Client: The target is small ribosomal subunit protein bS20 from Bacteria division WOR-3.

Target sequence: MLAKKSISSLKRERQNKRRRVRNRSRRAALKTALKRFQTVKSKAEAEKLLDDVQSTIDRSARHNIIHRNTARRLKSRIAREVAQLH

Starting nanobody, numbered sequentially along the chain: QVQLVESGGGSVQAGGSLRLSCAASGSISNLLLTGWYRQAPGKQRELVAAIINDGIAAYADFVKGRFTISRDNAKNTVYLQMNSLKPEDTAVYYCKAYQQNRRDSRRIDSYWGQGTQVTVSS

Predicted complex (target, then binder):
Amino acid sequence: MLAKKSISSLKRERQNKRRRVRNRSRRAALKTALKRFQTVKSKAEAEKLLDDVQSTIDRSARHNIIHRNTARRLKSRIAREVAQLH
Amino acid sequence: QVQLVESGGGSVQAGGSLRLSCAASGSISNLLLTGWYRQAPGKQRELVAAIINDGIAAYADFVKGRFTISRDNAKNTVYLQMNSLKPEDTAVYYCKAYQQNRRDSRRIDSYWGQGTQVTVSS
């Protein structure tokens, strides 16, 4: 007789799959935001993106996509790059 | 419009310390970024340190470890603590603040202070 998965086991598998899909999407959003900021040459565009990039970094840390220390280092780098474009 | 007033400059001997203050006419919690810059005679104005509204700071490579930027929202002031000063740090120091334009969120307005002189003798 083949072993049958319990209802709670199947629910757990579906929840884990949904988490993995969400985490891949969140990682892609972080990568996109960082790439957009890195390719901007205009001071006005870089300053505009500052708020959006910082918010994306904060969300990534809240959802454990990156560690808190990584988020702090990224925000520090972004602030420095915006300030240097003066 | 935000007005920025720098203070705390002066003359010190090498190895000394100074604390610069940048007092804002409005709440600094509304600023996206505030920075300290310096300009020596005949040179371009250059970034020294910057701080965002959540307190994360960034420093230019040449001043890391010697200077500390901080903010006090209750006093609407951003500080630059400068330790281990060198003659090469002699410059006019300027505060600059960045604020998102309320009419057009795609625009960032920025404001300079008048500057404060720092002179470091050997």
């Amino acid at each position: 007789m083949l072993a049958k998965k319990s209802i709670s086991s199947l629910k757990r598998e579906r929840q884990n799959k949904r988490r993995r899909v969400r985490n891949r999407s969140r990682r892609a959003a972080l990568k996109t935001a960082l790439k957009r900021f890195q390719t901007v040459k205009s001071k006005a565009e870089a300053e505009k993106l500052l708020d959006d990039v910082q918010s994306t970094i904060d969300r990534s840390a809240r959802h454990n996509i990156i560690h808190r220390n990584t988020a702090r280092r990224l925000k520090s780098r972004i602030a420095r790059e915006v300030a240097q474009l003066h | 419009q935000v007005q920025l007033v720098e203070s705390g400059g002066g003359s010190v001997q090498a190895g000394g310390s100074l604390r610069l203050s940048c007092a804002a006419s409005g709440s600094i919690s509304n600023l996206l970024l505030t920075g300290w810059y310096r300009q020596a005679p005949g040179k371009q104005r250059e970034l020294v340190a910057a701080i965002i509204n959540d307190g994360i700071a960034a420093y230019a490579d040449f001043v890391k470890g010697r200077f500390t930027i901080s903010r006090d929202n209750a006093k609407n002031t951003v500080y630059l603590q400068m330790n281990s000063l060198k003659p090469e740090d002699t410059a006019v120091y300027y505060c600059k603040a960045y604020q998102q334009n309320r009419r057009d969120s795609r625009r960032i307005d920025s404001y300079w202070g008048q500057g404060t002189q720092v002179t470091v003798s050997s």

Consultant: Every structure and every change in binding here is a prediction, not a measurement.

Client: The first round combines p.Ala50Gly, p.Ile52Arg and p.Tyr98His. Is that an upgrade over the starting design?

Consultant: No, it's a predicted downgrade. In the starting binder, Ala50 and Ile52 of CDR2 lie against the target, the first grazing Ala83 and the second resting on Gln54 and Lys75. Tyr98 of CDR3 leans on the target's Glu47. The variant has no reliable placement. An arginine beside Lys75 might be repelled, but no single substitution can be blamed. The starting design remains the baseline.

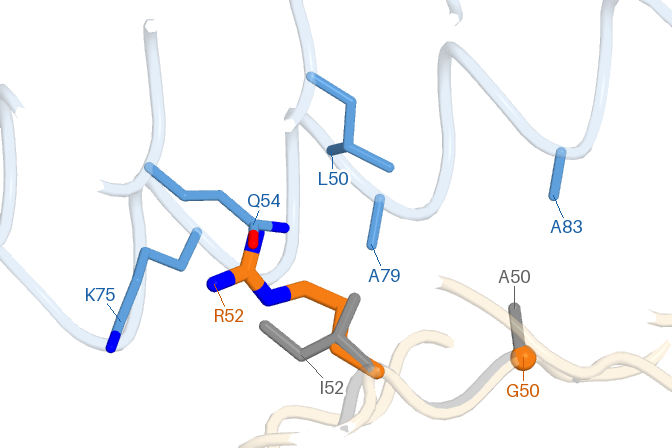
Binder substitutions p.Ile52Arg and p.Ala50Gly laid onto the earlier pose near target Gln54, Lys75 and Ala83, with old side chains gray, new ones orange and target residues blue. Here and below, any dashes link polar atoms that lie close in one sampled model; the discussion ignores those that don't recur across predictions.

Client: Where does p.Gln100Arg stand relative to the baseline?

Consultant: Far ahead in predicted binding, and it becomes the new baseline. The CDR3 glutamine has no lasting contact, whereas arginine forms a salt bridge with the target's Asp51. Reaching that residue may contribute, though this comparison alone cannot show that the charge is responsible.

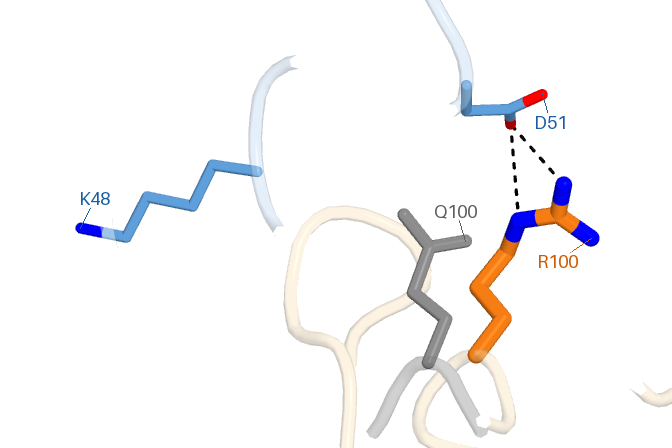
Binder substitution p.Gln100Arg with target Lys48 and Asp51.

Client: Does p.Ile52Leu hurt or help binding?

Consultant: It helps, according to the prediction, and is carried forward. Leucine keeps isoleucine's contacts with the target's Gln54 and Lys75 and adds Ala79. The two side chains are the same size, but leucine branches farther from the backbone, which probably fits this helical surface better.

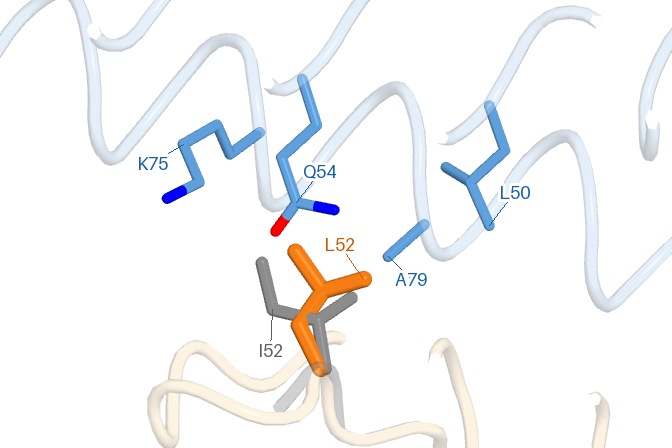
Binder substitution p.Ile52Leu among target Leu50, Gln54, Lys75 and Ala79.

Client: Would p.Tyr59Glu make a stronger or a weaker candidate?

Consultant: Neither; it looks equivalent in the model. Tyr59 in CDR2 only brushes the target's Arg80. Glutamate hydrogen-bonds to that arginine through its backbone, without forming a salt bridge, while binder Ala58 loses contact with target Ser76. The two changes may offset each other. Tyrosine stays.

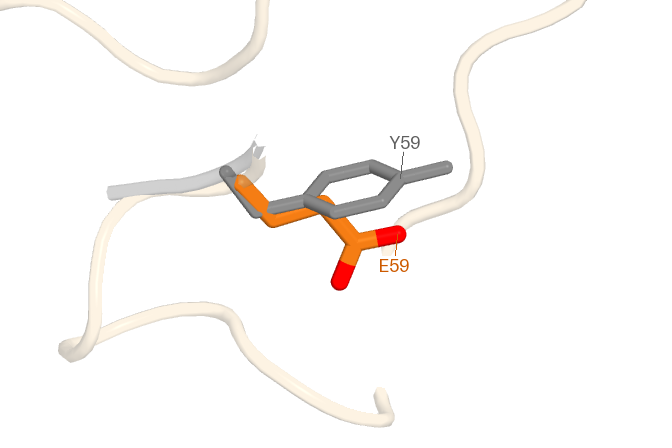
Binder substitution p.Tyr59Glu, with no target residue close enough to draw.

Client: Does p.Tyr59Arg favour or disfavour binding?

Consultant: It is predicted to do neither, so the baseline stands. Arginine skims the target's Arg80 just as tyrosine does. With aromatic, acidic and basic residues faring alike, this side chain seems to matter little to the interface.

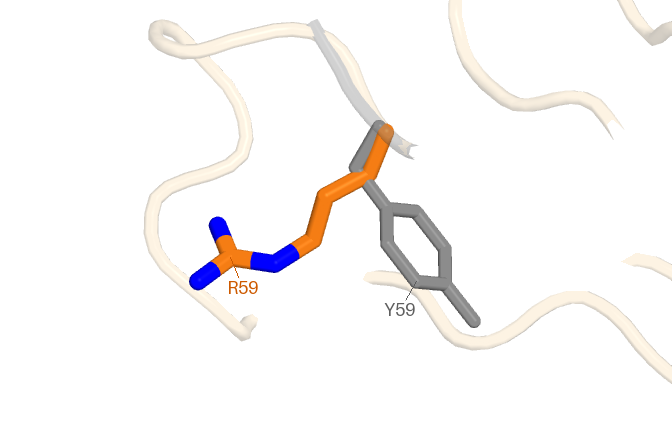
Binder substitution p.Tyr59Arg, with no target residue near enough to show.

Client: Is p.Leu52Phe an upgrade?

Consultant: No, it's a large predicted downgrade, and leucine stays. Leu52 nestles against the target's Gln54, Lys75 and Ala79, but with phenylalanine the binder finds no dependable pose. The likely reading is that this space accepts a branched aliphatic side chain and is too tight for a rigid ring.

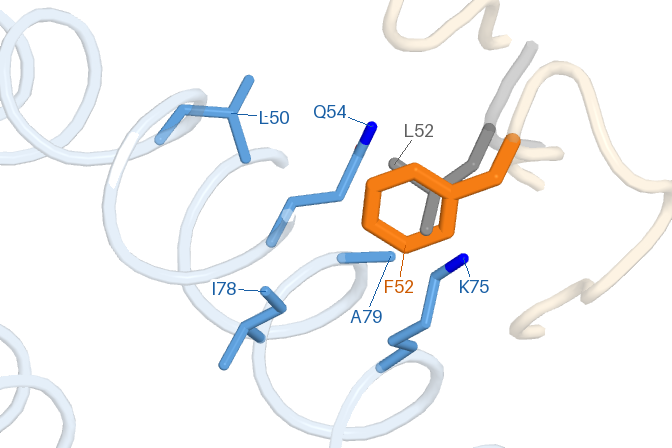
Binder substitution p.Leu52Phe among target Leu50, Gln54, Lys75, Ile78 and Ala79.

Client: How does p.Arg100Ile compare with the baseline?

Consultant: The prediction puts them level, so arginine stays. The salt bridge to the target's Asp51 gives way to a glancing contact. Elsewhere, binder Tyr59 gains a backbone hydrogen bond to target Arg80, and binder Arg45 loses one to target His86. The bridge therefore looks dispensable, and the contacts don't fully explain why arginine does so much better than glutamine.

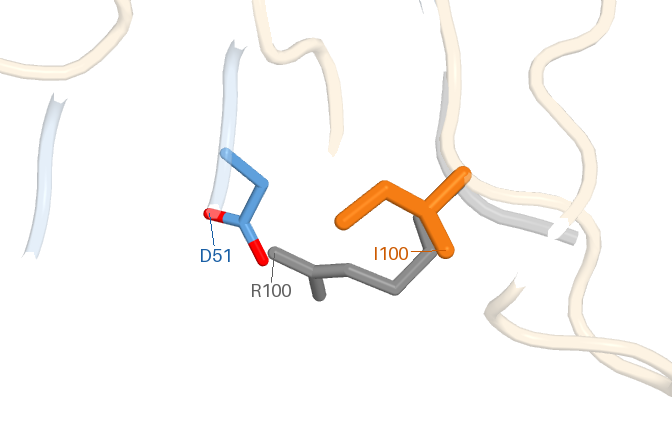
Binder substitution p.Arg100Ile beside target Asp51.

Client: Does p.Gln99Glu help or hurt?

Consultant: Neither, computationally, and it is not kept. At this CDR3 position, neither glutamine nor glutamate holds a contact with the target, so the added charge apparently has nothing to act on.

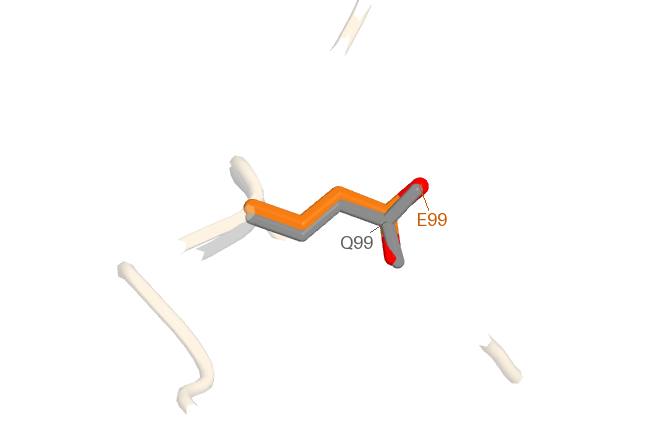
Binder substitution p.Gln99Glu, with no target residue within drawing range.

Client: Would p.Tyr98Met, p.Arg100Lys and p.Ser110His together make a stronger or a weaker candidate?

Consultant: Stronger, the model suggests, and all three CDR3 substitutions enter the baseline. Met98 keeps tyrosine's contact with the target's Glu47 and also reaches Val82, a natural partner for a flexible, nonpolar chain. Lys100 preserves the salt bridge to Asp51 and lies against that residue too. His110 hydrogen-bonds to Glu47, where serine had no regular partner.

Elsewhere, binder Ala58 gains contact with target Ala79. Binder Arg45 and Trp112 lose their contacts with target His86, and binder Leu47 parts from target Arg80. The gain belongs to the set, since this round isolates none of the three.

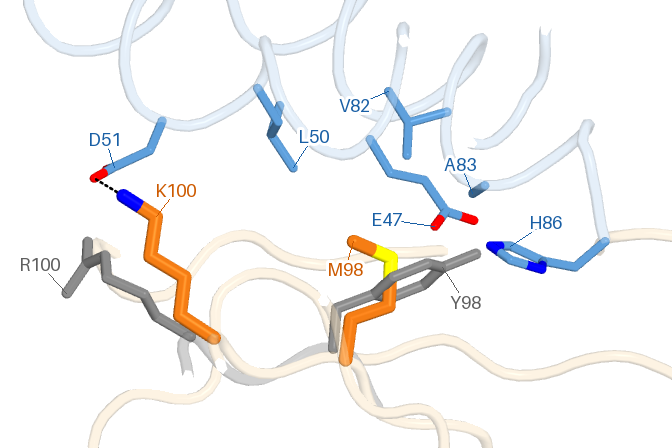
Binder substitutions p.Tyr98Met and p.Arg100Lys with target Glu47, Asp51, Val82 and His86.

Client: Does p.Leu33Tyr favour binding or disfavour it?

Consultant: It strongly disfavours predicted binding and is dropped. Leu33 in CDR1 sits on a hydrophobic patch made of the target's Leu50, Val82 and Ala83. With tyrosine, no convincing complex emerges. The patch probably suits leucine's size and shape, leaving little room for a ring with a polar tip.

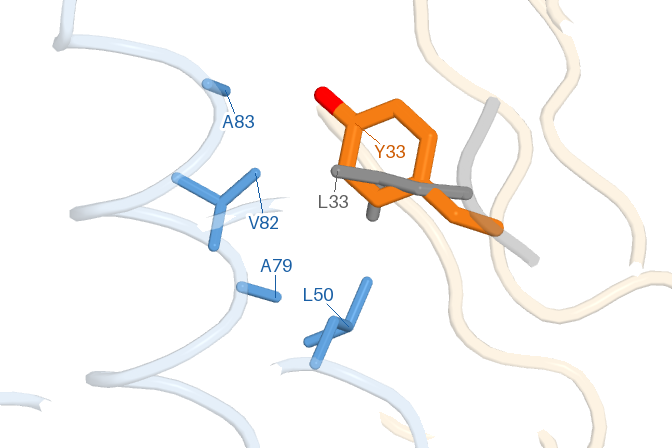
Binder substitution p.Leu33Tyr facing target Leu50, Ala79, Val82 and Ala83.

Client: Is p.Arg106Gly an upgrade over the baseline?

Consultant: No, it's predicted to be a sideways move, and arginine stays. This CDR3 position has only a fleeting contact with the target's Lys48, before and after. Removing the whole side chain makes little difference, which suggests it is peripheral.

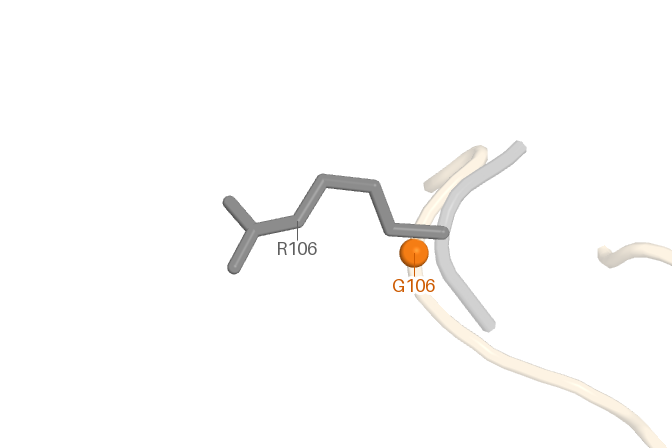
Binder substitution p.Arg106Gly, with no target residue close enough to appear.

Client: Where does p.Ala57Gly stand?

Consultant: Level with the baseline in predicted binding, so alanine stays. This CDR2 residue hydrogen-bonds to the target's Ser76 through its backbone, and glycine does the same. The methyl group seems unnecessary for that bond.

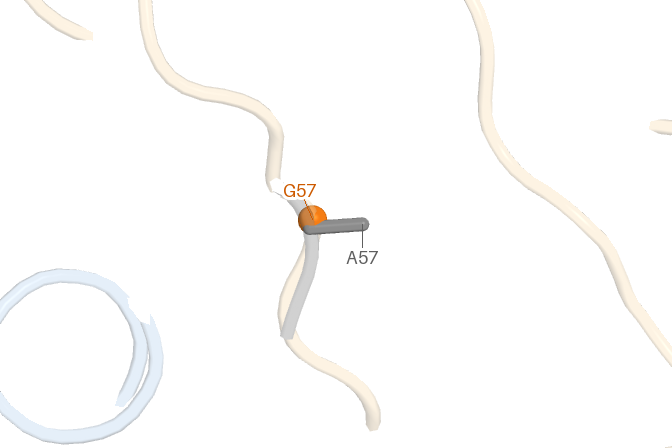
Binder substitution p.Ala57Gly, with no target residue near enough to draw.

Client: Do p.Ile56Lys, p.Ala57Ser and p.Ala58Arg together hurt or help?

Consultant: They hurt predicted binding badly and are discarded. In the baseline's CDR2, Ile56 lies across the target's Arg72, Lys75 and Ser76, Ala57 bonds to Ser76, and Ala58 fits against Ser76, Ala79 and Arg80. The variant cannot be placed with confidence. Two long, positive side chains aimed at an already basic helix could bring both repulsion and crowding, though their effects can't be separated from each other or from the serine's.

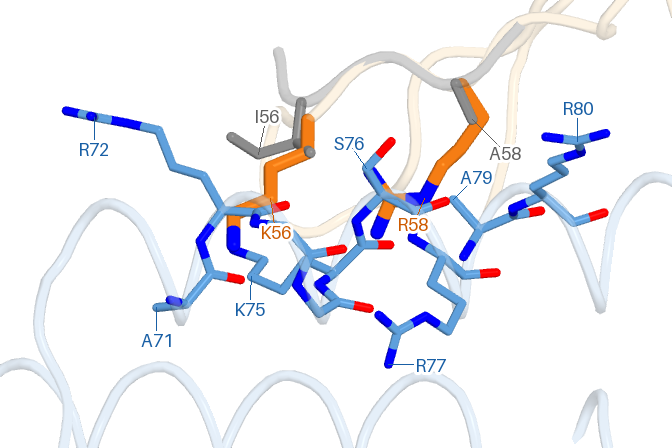
Binder substitutions p.Ala58Arg and p.Ile56Lys laid onto the earlier pose, near target Arg72, Lys75, Ser76, Ala79 and Arg80.

Client: Is the p.Asp54Tyr variant a stronger candidate or a weaker one?

Consultant: Much weaker, by prediction, so aspartate stays. The binder's Asp54, in CDR2, forms a salt bridge with the target's Lys75, despite sitting near the like-charged Asp58. Tyrosine holds no contact at all. Binder Leu52 also loses Lys75, and binder Leu33 loses target Val82. I infer that the bridge outweighs the nearby repulsion and helps seat the surrounding residues.

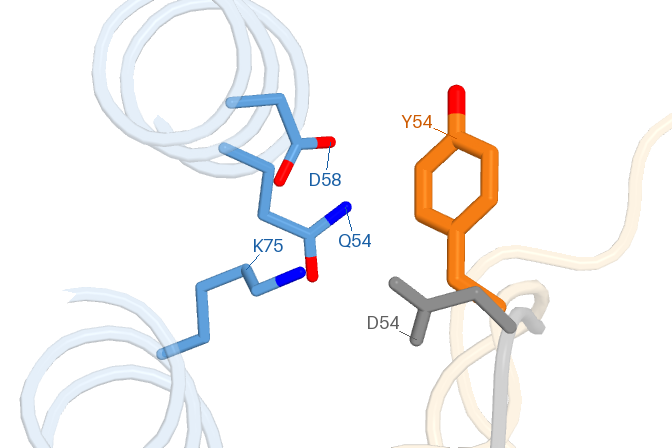
Binder substitution p.Asp54Tyr with target Gln54, Asp58 and Lys75.

Client: Would p.Lys100His favour or disfavour binding?

Consultant: It does neither in the prediction, and lysine stays. Histidine replaces lysine's packing and salt bridge at the target's Asp51 with a hydrogen bond. As with isoleucine earlier, the position appears to manage without a firm positive charge.

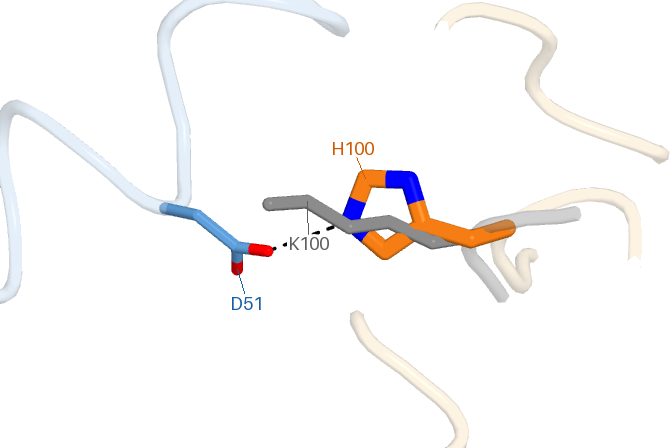
Binder substitution p.Lys100His beside target Asp51.

Client: Is the combination of p.Leu33Ala, p.Tyr59Arg and p.Arg106Gln an upgrade?

Consultant: No, it's a steep predicted downgrade, with no trustworthy pose, and the baseline holds. Binder Tyr59 and Arg106 only graze the target's Arg80 and Lys48, and each position has tolerated a change on its own. Suspicion therefore falls on Ala33, which is probably too small to cover the target's Leu50, Val82 and Ala83 as leucine does. That substitution is not tested alone, however.

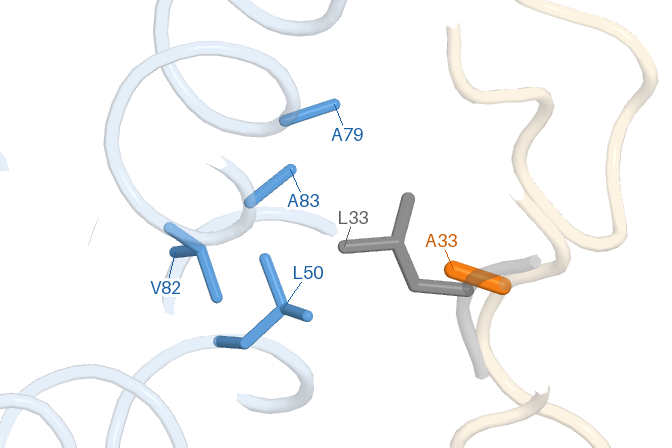
Binder substitution p.Leu33Ala facing target Leu50, Ala79, Val82 and Ala83.

Client: Where does p.Met98Leu stand relative to the baseline?

Consultant: They are predicted to be level, and methionine stays. Leucine still rests on the target's Glu47 but no longer reaches Val82, while binder Ile108 picks up target Lys48. Either nonpolar chain seems to serve, so the Val82 contact from this position may not be essential.

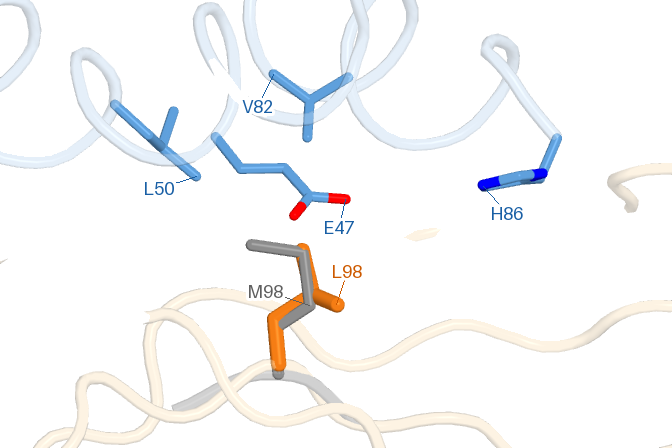
Binder substitution p.Met98Leu among target Glu47, Leu50, Val82 and His86.

Client: Does p.Ala50Thr hurt or help?

Consultant: Neither, as modelled, so it is not adopted. The binder's Ala50 just reaches the target's Ala83. Threonine settles against both Ala79 and Ala83, but binder Ala58 loses its own contact with Ala79. There seems to be room for a slightly larger residue, with one contact simply traded for another.

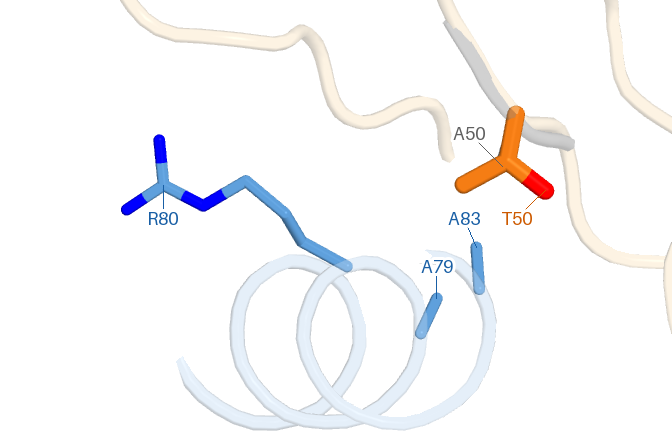
Binder substitution p.Ala50Thr with target Ala79, Arg80 and Ala83.

Client: Which design comes out best overall?

Consultant: The one carrying p.Ile52Leu, p.Tyr98Met, p.Gln100Lys and p.Ser110His relative to the start. Its predicted binding is far better than the starting design's, and its interface is modelled with confidence.

Its sequence is: QVQLVESGGGSVQAGGSLRLSCAASGSISNLLLTGWYRQAPGKQRELVAAILNDGIAAYADFVKGRFTISRDNAKNTVYLQMNSLKPEDTAVYYCKAMQKNRRDSRRIDHYWGQGTQVTVSS

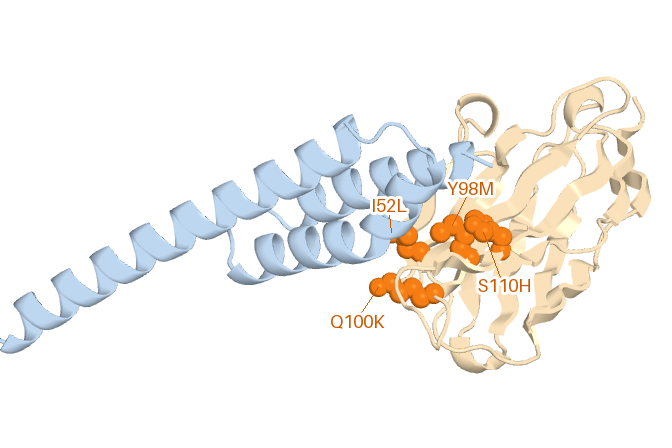
The whole final complex, with the target pale blue, the binder pale orange and side chains that differ from the start as orange spheres.

Client: What does this target want from a binder?

Consultant: The predictions favour close-fitting aliphatic side chains on its helices, with polar partners around them. At the centre, they favour leucine at binder position 33, over target Leu50, Val82 and Ala83, and leucine at 52, against target Leu50, Gln54, Lys75 and Ala79.

Along the basic helix, they favour keeping binder Asp54 paired with Lys75, and Ile56 and Ala58 lying close against the surface. Alanine or glycine at 57 supplies the backbone bond to Ser76. In the binder's framework, Asp61 pairs with target Arg80, and Tyr37 and Leu47 rest on target Ala83, though no round tests those positions.

On the acidic side, the favoured CDR3 has methionine or leucine at 98 and histidine at 110, both meeting target Glu47. Position 100 faces target Asp51, where arginine does far better than glutamine, but isoleucine matches arginine and histidine matches lysine. Binder positions 50, 59, 99 and 106 tolerate the single substitutions tried, without gain.

The predictions argue against aromatic rings at binder positions 33, 52 and 54. Less certainly, because the evidence comes from combined substitutions, they also argue against shrinking Leu33 or pointing long, positive side chains from 52, 56 or 58 at the target's basic helix.